# Minibinder substitutions against a Paracoccaceae phosphoglycerate mutase

The target is phosphoglycerate mutase from Paracoccaceae.

Target sequence: MTLRLILTRHAKSSWGDPTAADFDRKLNNRGQQAATDIGAWLAERGYLPQQVLCSTAMRTRQTWERMAQHLPEPKALHFVPELYHAEPAVILALLRQAEEPVVALIGHNPGIGEFAQRIVSDPPVHRDFGRYPTGATLIVDFEEDRWKDIAPRSGRTVDFVTPRDLER

Starting binder sequence: MSEEEDRRFRREILRLYYLLDDVLYDYGKVSPGEIVKEIEEMLAWVRRNKDLSDRGRELGERIFDETRRYFEELERRQ

Predicted structure:
Amino acid sequence: MTLRLILTRHAKSSWGDPTAADFDRKLNNRGQQAATDIGAWLAERGYLPQQVLCSTAMRTRQTWERMAQHLPEPKALHFVPELYHAEPAVILALLRQAEEPVVALIGHNPGIGEFAQRIVSDPPVHRDFGRYPTGATLIVDFEEDRWKDIAPRSGRTVDFVTPRDLER
Amino acid sequence: MSEEEDRRFRREILRLYYLLDDVLYDYGKVSPGEIVKEIEEMLAWVRRNKDLSDRGRELGERIFDETRRYFEELERRQ
Repeated sequence: MTLRLILTRHAKSSWGDPTAADFDRKLNNRGQQAATDIGAWLAERGYLPQQVLCSTAMRTRQTWERMAQHLPEPKALHFVPELYHAEPAVILALLRQAEEPVVALIGHNPGIGEFAQRIVSDPPVHRDFGRYPTGATLIVDFEEDRWKDIAPRSGRTVDFVTPRDLER
Repeated sequence: MSEEEDRRFRREILRLYYLLDDVLYDYGKVSPGEIVKEIEEMLAWVRRNKDLSDRGRELGERIFDETRRYFEELERRQ
């Protein structure tokens, strides 16, 4: 059975409340639509998460909530405080603890974009991959049998999309 | 400045430049005026944000204000 990672950076967030702490910043309207579009794309392509690891920040929770509108209910949904602005090593450690074959992880730059670059052996040929803009979503397959055995460069790129790719 | 404060500020530098990069990503897709509006909102947030150190706030104000002025000039040339 193939292990699959769905790696999403939260969608575009609002600056409209200048008194909000960063942790509490919400998606803006474009971000809400982008997250919905990403969820629809995942469903259309058959990229269906069984376990979700989501940062506790408002914008990551809202991103998952919008994505989920088009997806079947996952077997497990975890809001993980350590994913808030997590560095790549923390992301890897958390992913290694996953229990289901198909895992979605929703986090923040720069850590999530740096993690994406480190975990694949064959980065996507996409002009935005290095930037990993809001809503960017990478699909990675691993030949390892267990999440605890994944390592840098052990992933193979299946797909990569940005909300900009989905605008029509 | 303590070692802890210096490490905090280094993380703040990275975070602020990545936030700026997110705004710059929209260049060519949205108008310079729309970019100016978003940067003005970011400046208001930076000025009131208690999560930033004093040095982080000062840097954020400077780089976002400089970027805002650049896009104001582009808007004016239209």

All structures and binding effects described here come from computation, not from measurement.

## Candidate 1

What does Trp45Tyr do in the binder's second helix?

Prediction: Affinity falls sharply. Trp45 lies against target Trp15, Pro18, Asp22 and Arg25 and hydrogen-bonds to the Ala20 backbone. Tyrosine trades that bond and the Asp22 packing for a bond to the Asp22 backbone. Its smaller ring probably fills the site less well. The starting design stays.

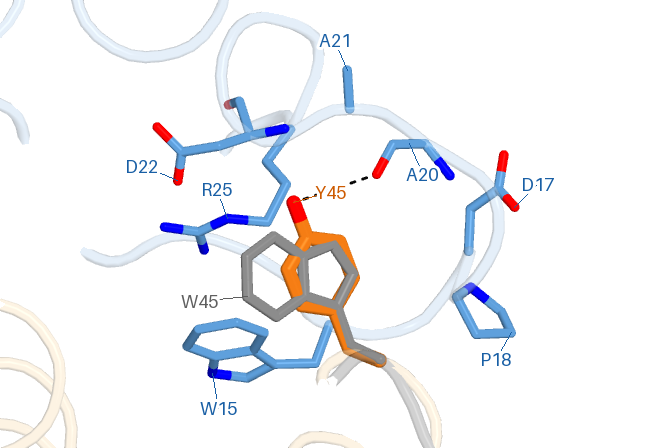
Trp45Tyr near target Trp15, Pro18, Ala20, Asp22 and Arg25, with the old side chain gray, the new one orange and target residues blue. In every panel, a dashed line is a polar contact in that particular model; some don't hold up in repeat predictions, and the text doesn't count them.

## Candidate 2

How does Met42Trp, on the same helix, affect binding?

Prediction: The substitution is deleterious. Like methionine, tryptophan touches target Trp15, and it also reaches Arg25. Binder Arg48 gains backbone hydrogen bonds to the target, but binder Leu19 and Glu38 stop packing against Trp15, suggesting that the bulky ring crowds its neighbours.

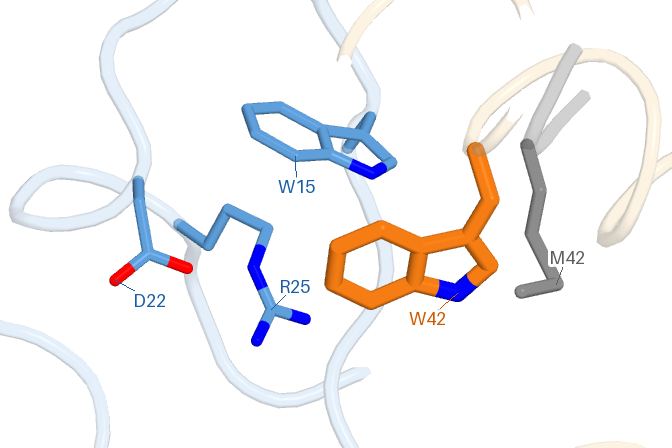
Met42Trp with target Trp15, Asp22 and Arg25.

## Candidate 3

What follows from Tyr18Pro + Asp22Ile + Tyr25Phe in the first helix?

Prediction: The complex is strongly destabilized, and no reliable binding arrangement emerges. Originally, binder Tyr18 rests on target Pro110, binder Asp22 forms a salt bridge with Arg9, and binder Tyr25 hydrogen-bonds to Asp128. Proline may distort the helix, isoleucine lacks the charge, and phenylalanine lacks the hydroxyl. Their effects cannot be separated.

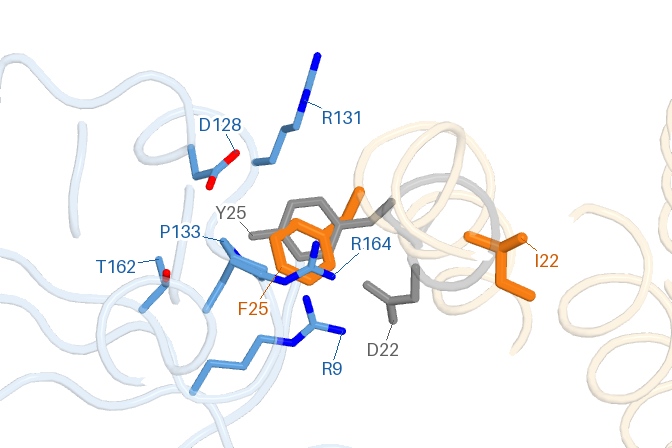
Tyr25Phe and Asp22Ile with target Arg9, Asp128, Arg131, Pro133 and Arg164.

## Candidate 4

What happens with Trp45Asp?

Prediction: This is expected to be a much weaker binder. Of tryptophan's partners on the target, aspartate retains only Trp15, although binder Arg48 gains a hydrogen bond to the Pro18 backbone. As with tyrosine, the likely problem is the loss of a broad ring spanning this target loop.

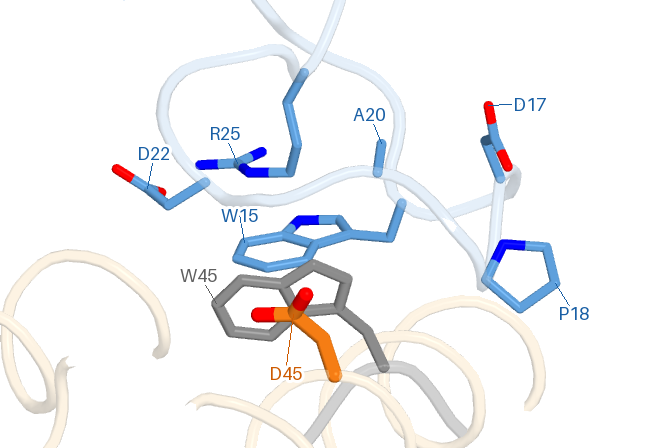
Trp45Asp with target Trp15, Pro18, Ala20, Asp22 and Arg25.

## Candidate 5

How does the first helix respond to Arg15Ala + Tyr18Arg + Tyr25Trp?

Prediction: Affinity drops steeply, leaving the binder's placement uncertain. Alanine cannot reproduce binder Arg15's salt bridge with target Asp22, and arginine brings a charge to the Pro110 contact. Tryptophan may fit poorly where Tyr25 nestles among target Asp128, Arg131, Pro133 and Arg164. Any of these could contribute.

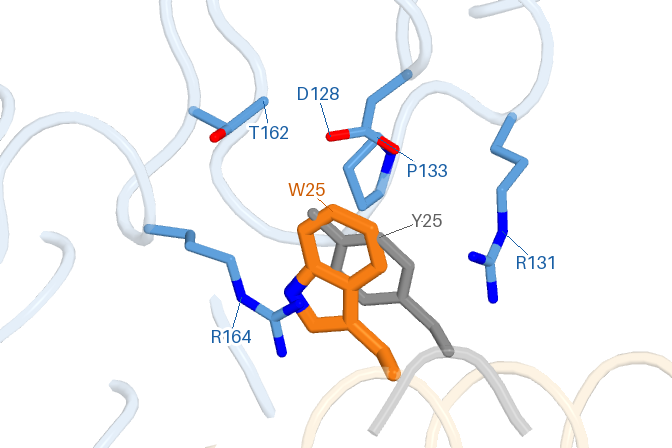
Tyr25Trp with target Asp128, Arg131, Pro133 and Arg164.

## Candidate 6

What is the effect of Tyr18Thr + Tyr25Gly + Met42Val, spread over both helices?

Prediction: The combination is harmful. Threonine only grazes target Arg9, Asn109 and Pro110, and glycine gives up Tyr25's packing and hydrogen bonds, merely brushing Arg131. Valine still meets target Trp15. Lost aromatic surface is a plausible cause, though no substitution is isolated.

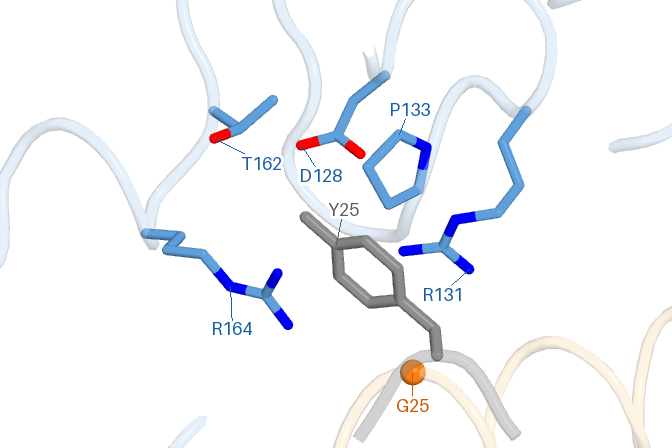
Tyr25Gly with target Asp128, Arg131, Pro133 and Arg164.

## Candidate 7

What does Asp22Arg do in the binder's first helix?

Prediction: It greatly destabilizes the complex, which no longer has a dependable modelled arrangement. The aspartate paired with target Arg9, with Lys12 nearby. Reversing its charge probably turns attraction into repulsion, suggesting that this basic patch needs an acidic partner.

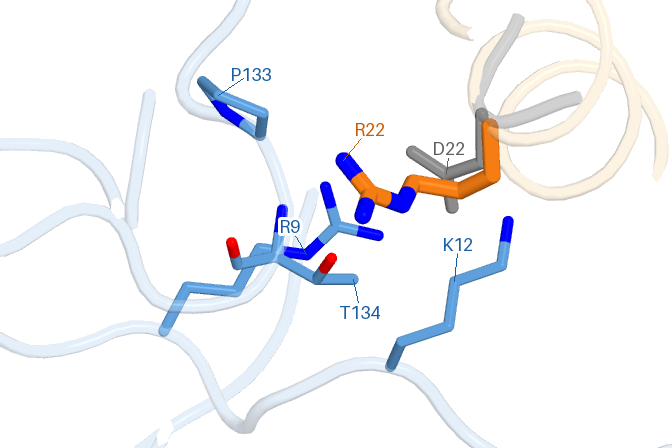
Asp22Arg, overlaid on the earlier design's pose, with target Arg9, Lys12, Pro133 and Thr134.

## Candidate 8

How does Asn49Gln, in the loop after the second helix, fare?

Prediction: Affinity rises. Asparagine has no consistent contact with the target, whereas glutamine hydrogen-bonds to the backbone of target Ala20. The extra methylene group seems to bring the same amide within reach. This becomes the best design so far and the basis for further substitutions.

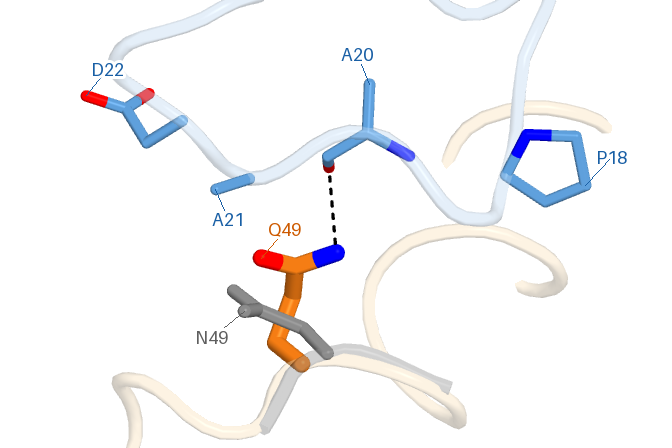
Asn49Gln with target Pro18, Ala20, Ala21 and Asp22.

## Candidate 9

What comes of Leu19Asn + Glu41Met + Met42Pro, across both helices?

Prediction: The set is highly deleterious. All three positions touch target Trp15 before and after, but binder Glu38 loses its hydrogen bond and packing with that ring. Proline may disturb the second helix, and polar asparagine may suit an aromatic surface less well than leucine does.

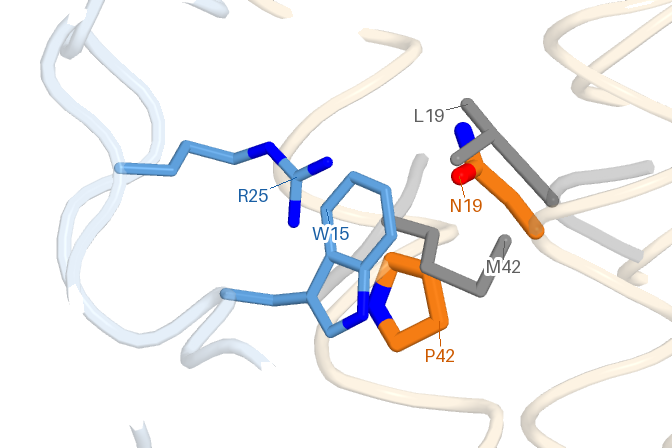
Leu19Asn and Met42Pro with target Trp15 and Arg25.

## Candidate 10

What does Trp45Tyr do with Gln49 present?

Prediction: Affinity again falls far below that of the best design so far. Tyrosine now hydrogen-bonds to the backbones of both target Ala20 and Asp22, yet still lacks tryptophan's packing against Asp22. Polar contacts apparently cannot replace the larger ring's fit.

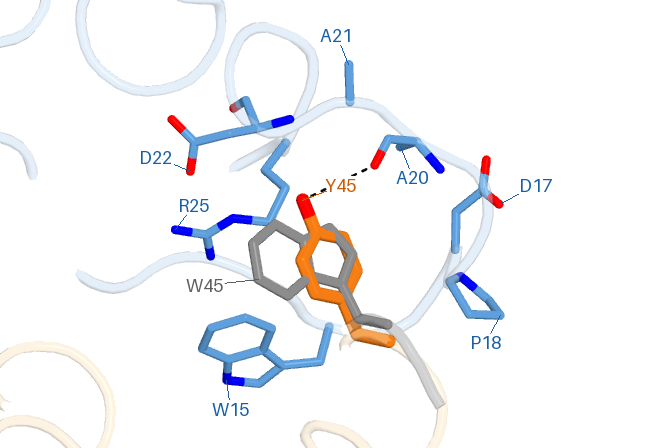
Trp45Tyr with target Trp15, Pro18, Ala20, Asp22 and Arg25.

## Candidate 11

What is the effect of Arg15Ile in the first helix?

Prediction: A weaker binder is expected. In the best design so far, Arg15 leans against target His85, and isoleucine does too, so the contacts do not explain the decline. Arginine's length or charge may matter.

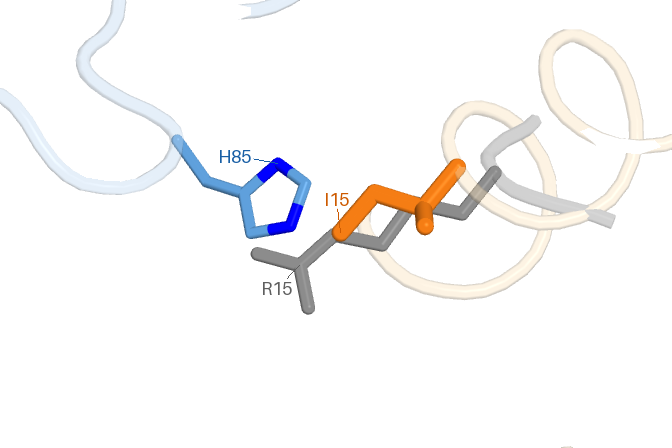
Arg15Ile with target His85.

## Candidate 12

How does Arg15Gln + Asp22Phe + Ala44Glu change binding?

Prediction: The combination is very harmful. Glutamine keeps the target His85 contact and glutamate settles against Pro18, but phenylalanine forfeits the Arg9 salt bridge and hardly reaches Lys12. Binder Asp21 picks up Arg9 and Leu24 meets Arg131, while binder Tyr25 loses its hydrogen bonds and Asp26 its bridge to Lys12. This fits a need for acid at binder position 22, without isolating it.

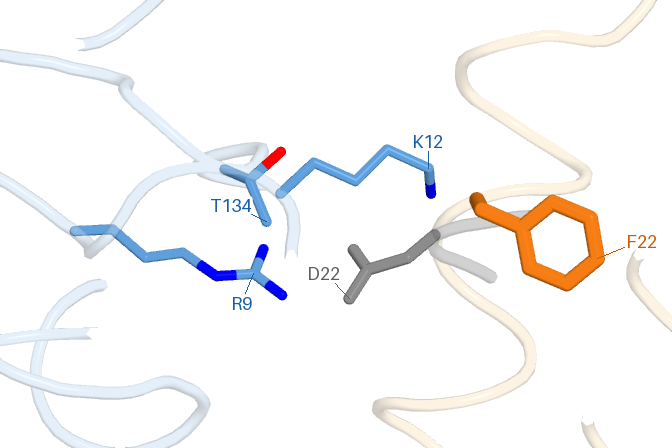
Asp22Phe with target Arg9, Lys12 and Thr134.

## Candidate 13

What happens with Arg15Pro + Leu19Val + Arg48Phe?

Prediction: Affinity falls substantially. Proline loses target His85, valine stays on Trp15, and phenylalanine keeps Pro18 but not Thr19. Binder Asp21 gains packing with target Arg131, but hydrogen bonds from binder Asp22 to Lys12 and binder Glu38 to Trp15 disappear. A proline-distorted first helix is one possible explanation.

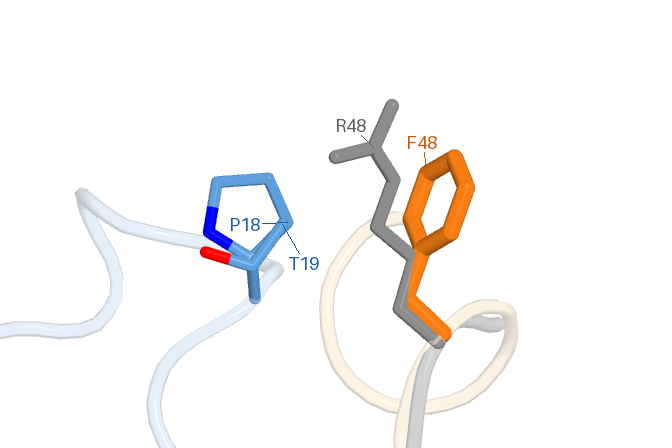
Arg48Phe with target Pro18 and Thr19.

## Candidate 14

How does the binder respond to Asp21Leu + Asp26Leu + Met42Leu?

Prediction: The complex is severely destabilized, with no trustworthy placement of the binder. Asp21 formed a salt bridge with target Arg131, Asp26 paired with Lys12 and Arg30, and Met42 lay against Trp15. Leucine cannot pair with basic residues, so the missing charges are a likely cause, though position 42 may contribute.

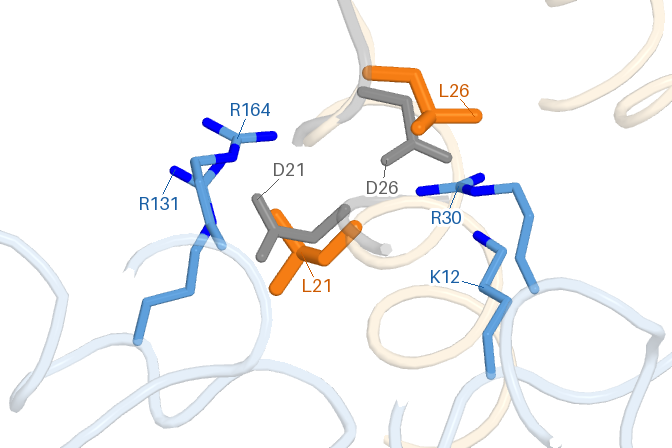
Asp26Leu and Asp21Leu, overlaid on the earlier design's pose, with target Lys12, Arg30, Arg131 and Arg164.

## Candidate 15

What follows from Arg11Lys + Tyr18Gln + Glu41Gln, across both helices?

Prediction: The set is beneficial and is carried forward. Lys11 forms a salt bridge with target Glu87, where arginine had no lasting contact. Gln18 exchanges tyrosine's Pro110 contact for packing and a hydrogen bond with target Asn109, while Gln41 stays against Trp15. Binder Asp21 gains a backbone hydrogen bond to Arg131, and binder Asp22 loses one to Lys12. The new polar pairings may explain the gain, but no single substitution can be credited.

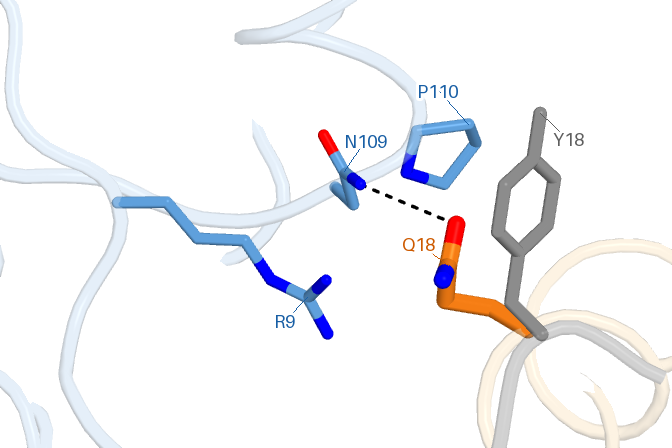
Tyr18Gln with target Arg9, Asn109 and Pro110.

## What this target wants from a binder

The best design overall carries Arg11Lys + Tyr18Gln + Glu41Gln + Asn49Gln and is expected to be a much stronger binder than the start, with a confidently modelled interface.

Final binder sequence: MSEEEDRRFRKEILRLYQLLDDVLYDYGKVSPGEIVKEIEQMLAWVRRQKDLSDRGRELGERIFDETRRYFEELERRQ

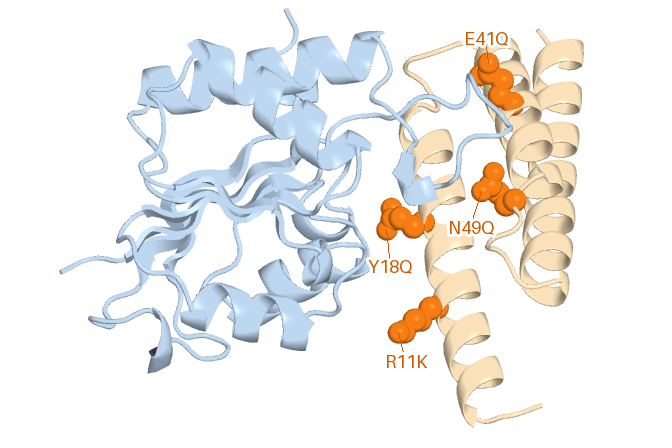
The whole final complex, with the target pale blue, the binder pale orange and side chains that differ from the start as orange spheres.

The predictions favor an acidic first helix facing the target's basic residues: binder Asp22 for Arg9, Asp21 for Arg131, and Asp26 for Lys12, Arg30 and Arg164. Only Asp22 is tested alone. Binder Tyr25 supplies a ring and a hydroxyl beside target Asp128, though its replacements all accompany other substitutions.

Around the target's Trp15 loop, they favor the broad ring of binder Trp45, supported by Leu19, Glu38 and flexible Met42, with Gln49 reaching the loop's backbone. Elsewhere, they favor keeping binder Arg15 beside target His85 and adopting Lys11, Gln18 and Gln41 as a set.

The predictions argue against shrinking binder Trp45, putting tryptophan at 42 or isoleucine at 15, and reversing or removing the aspartates' charges. Every combination placing proline in a helix also lowers predicted affinity sharply.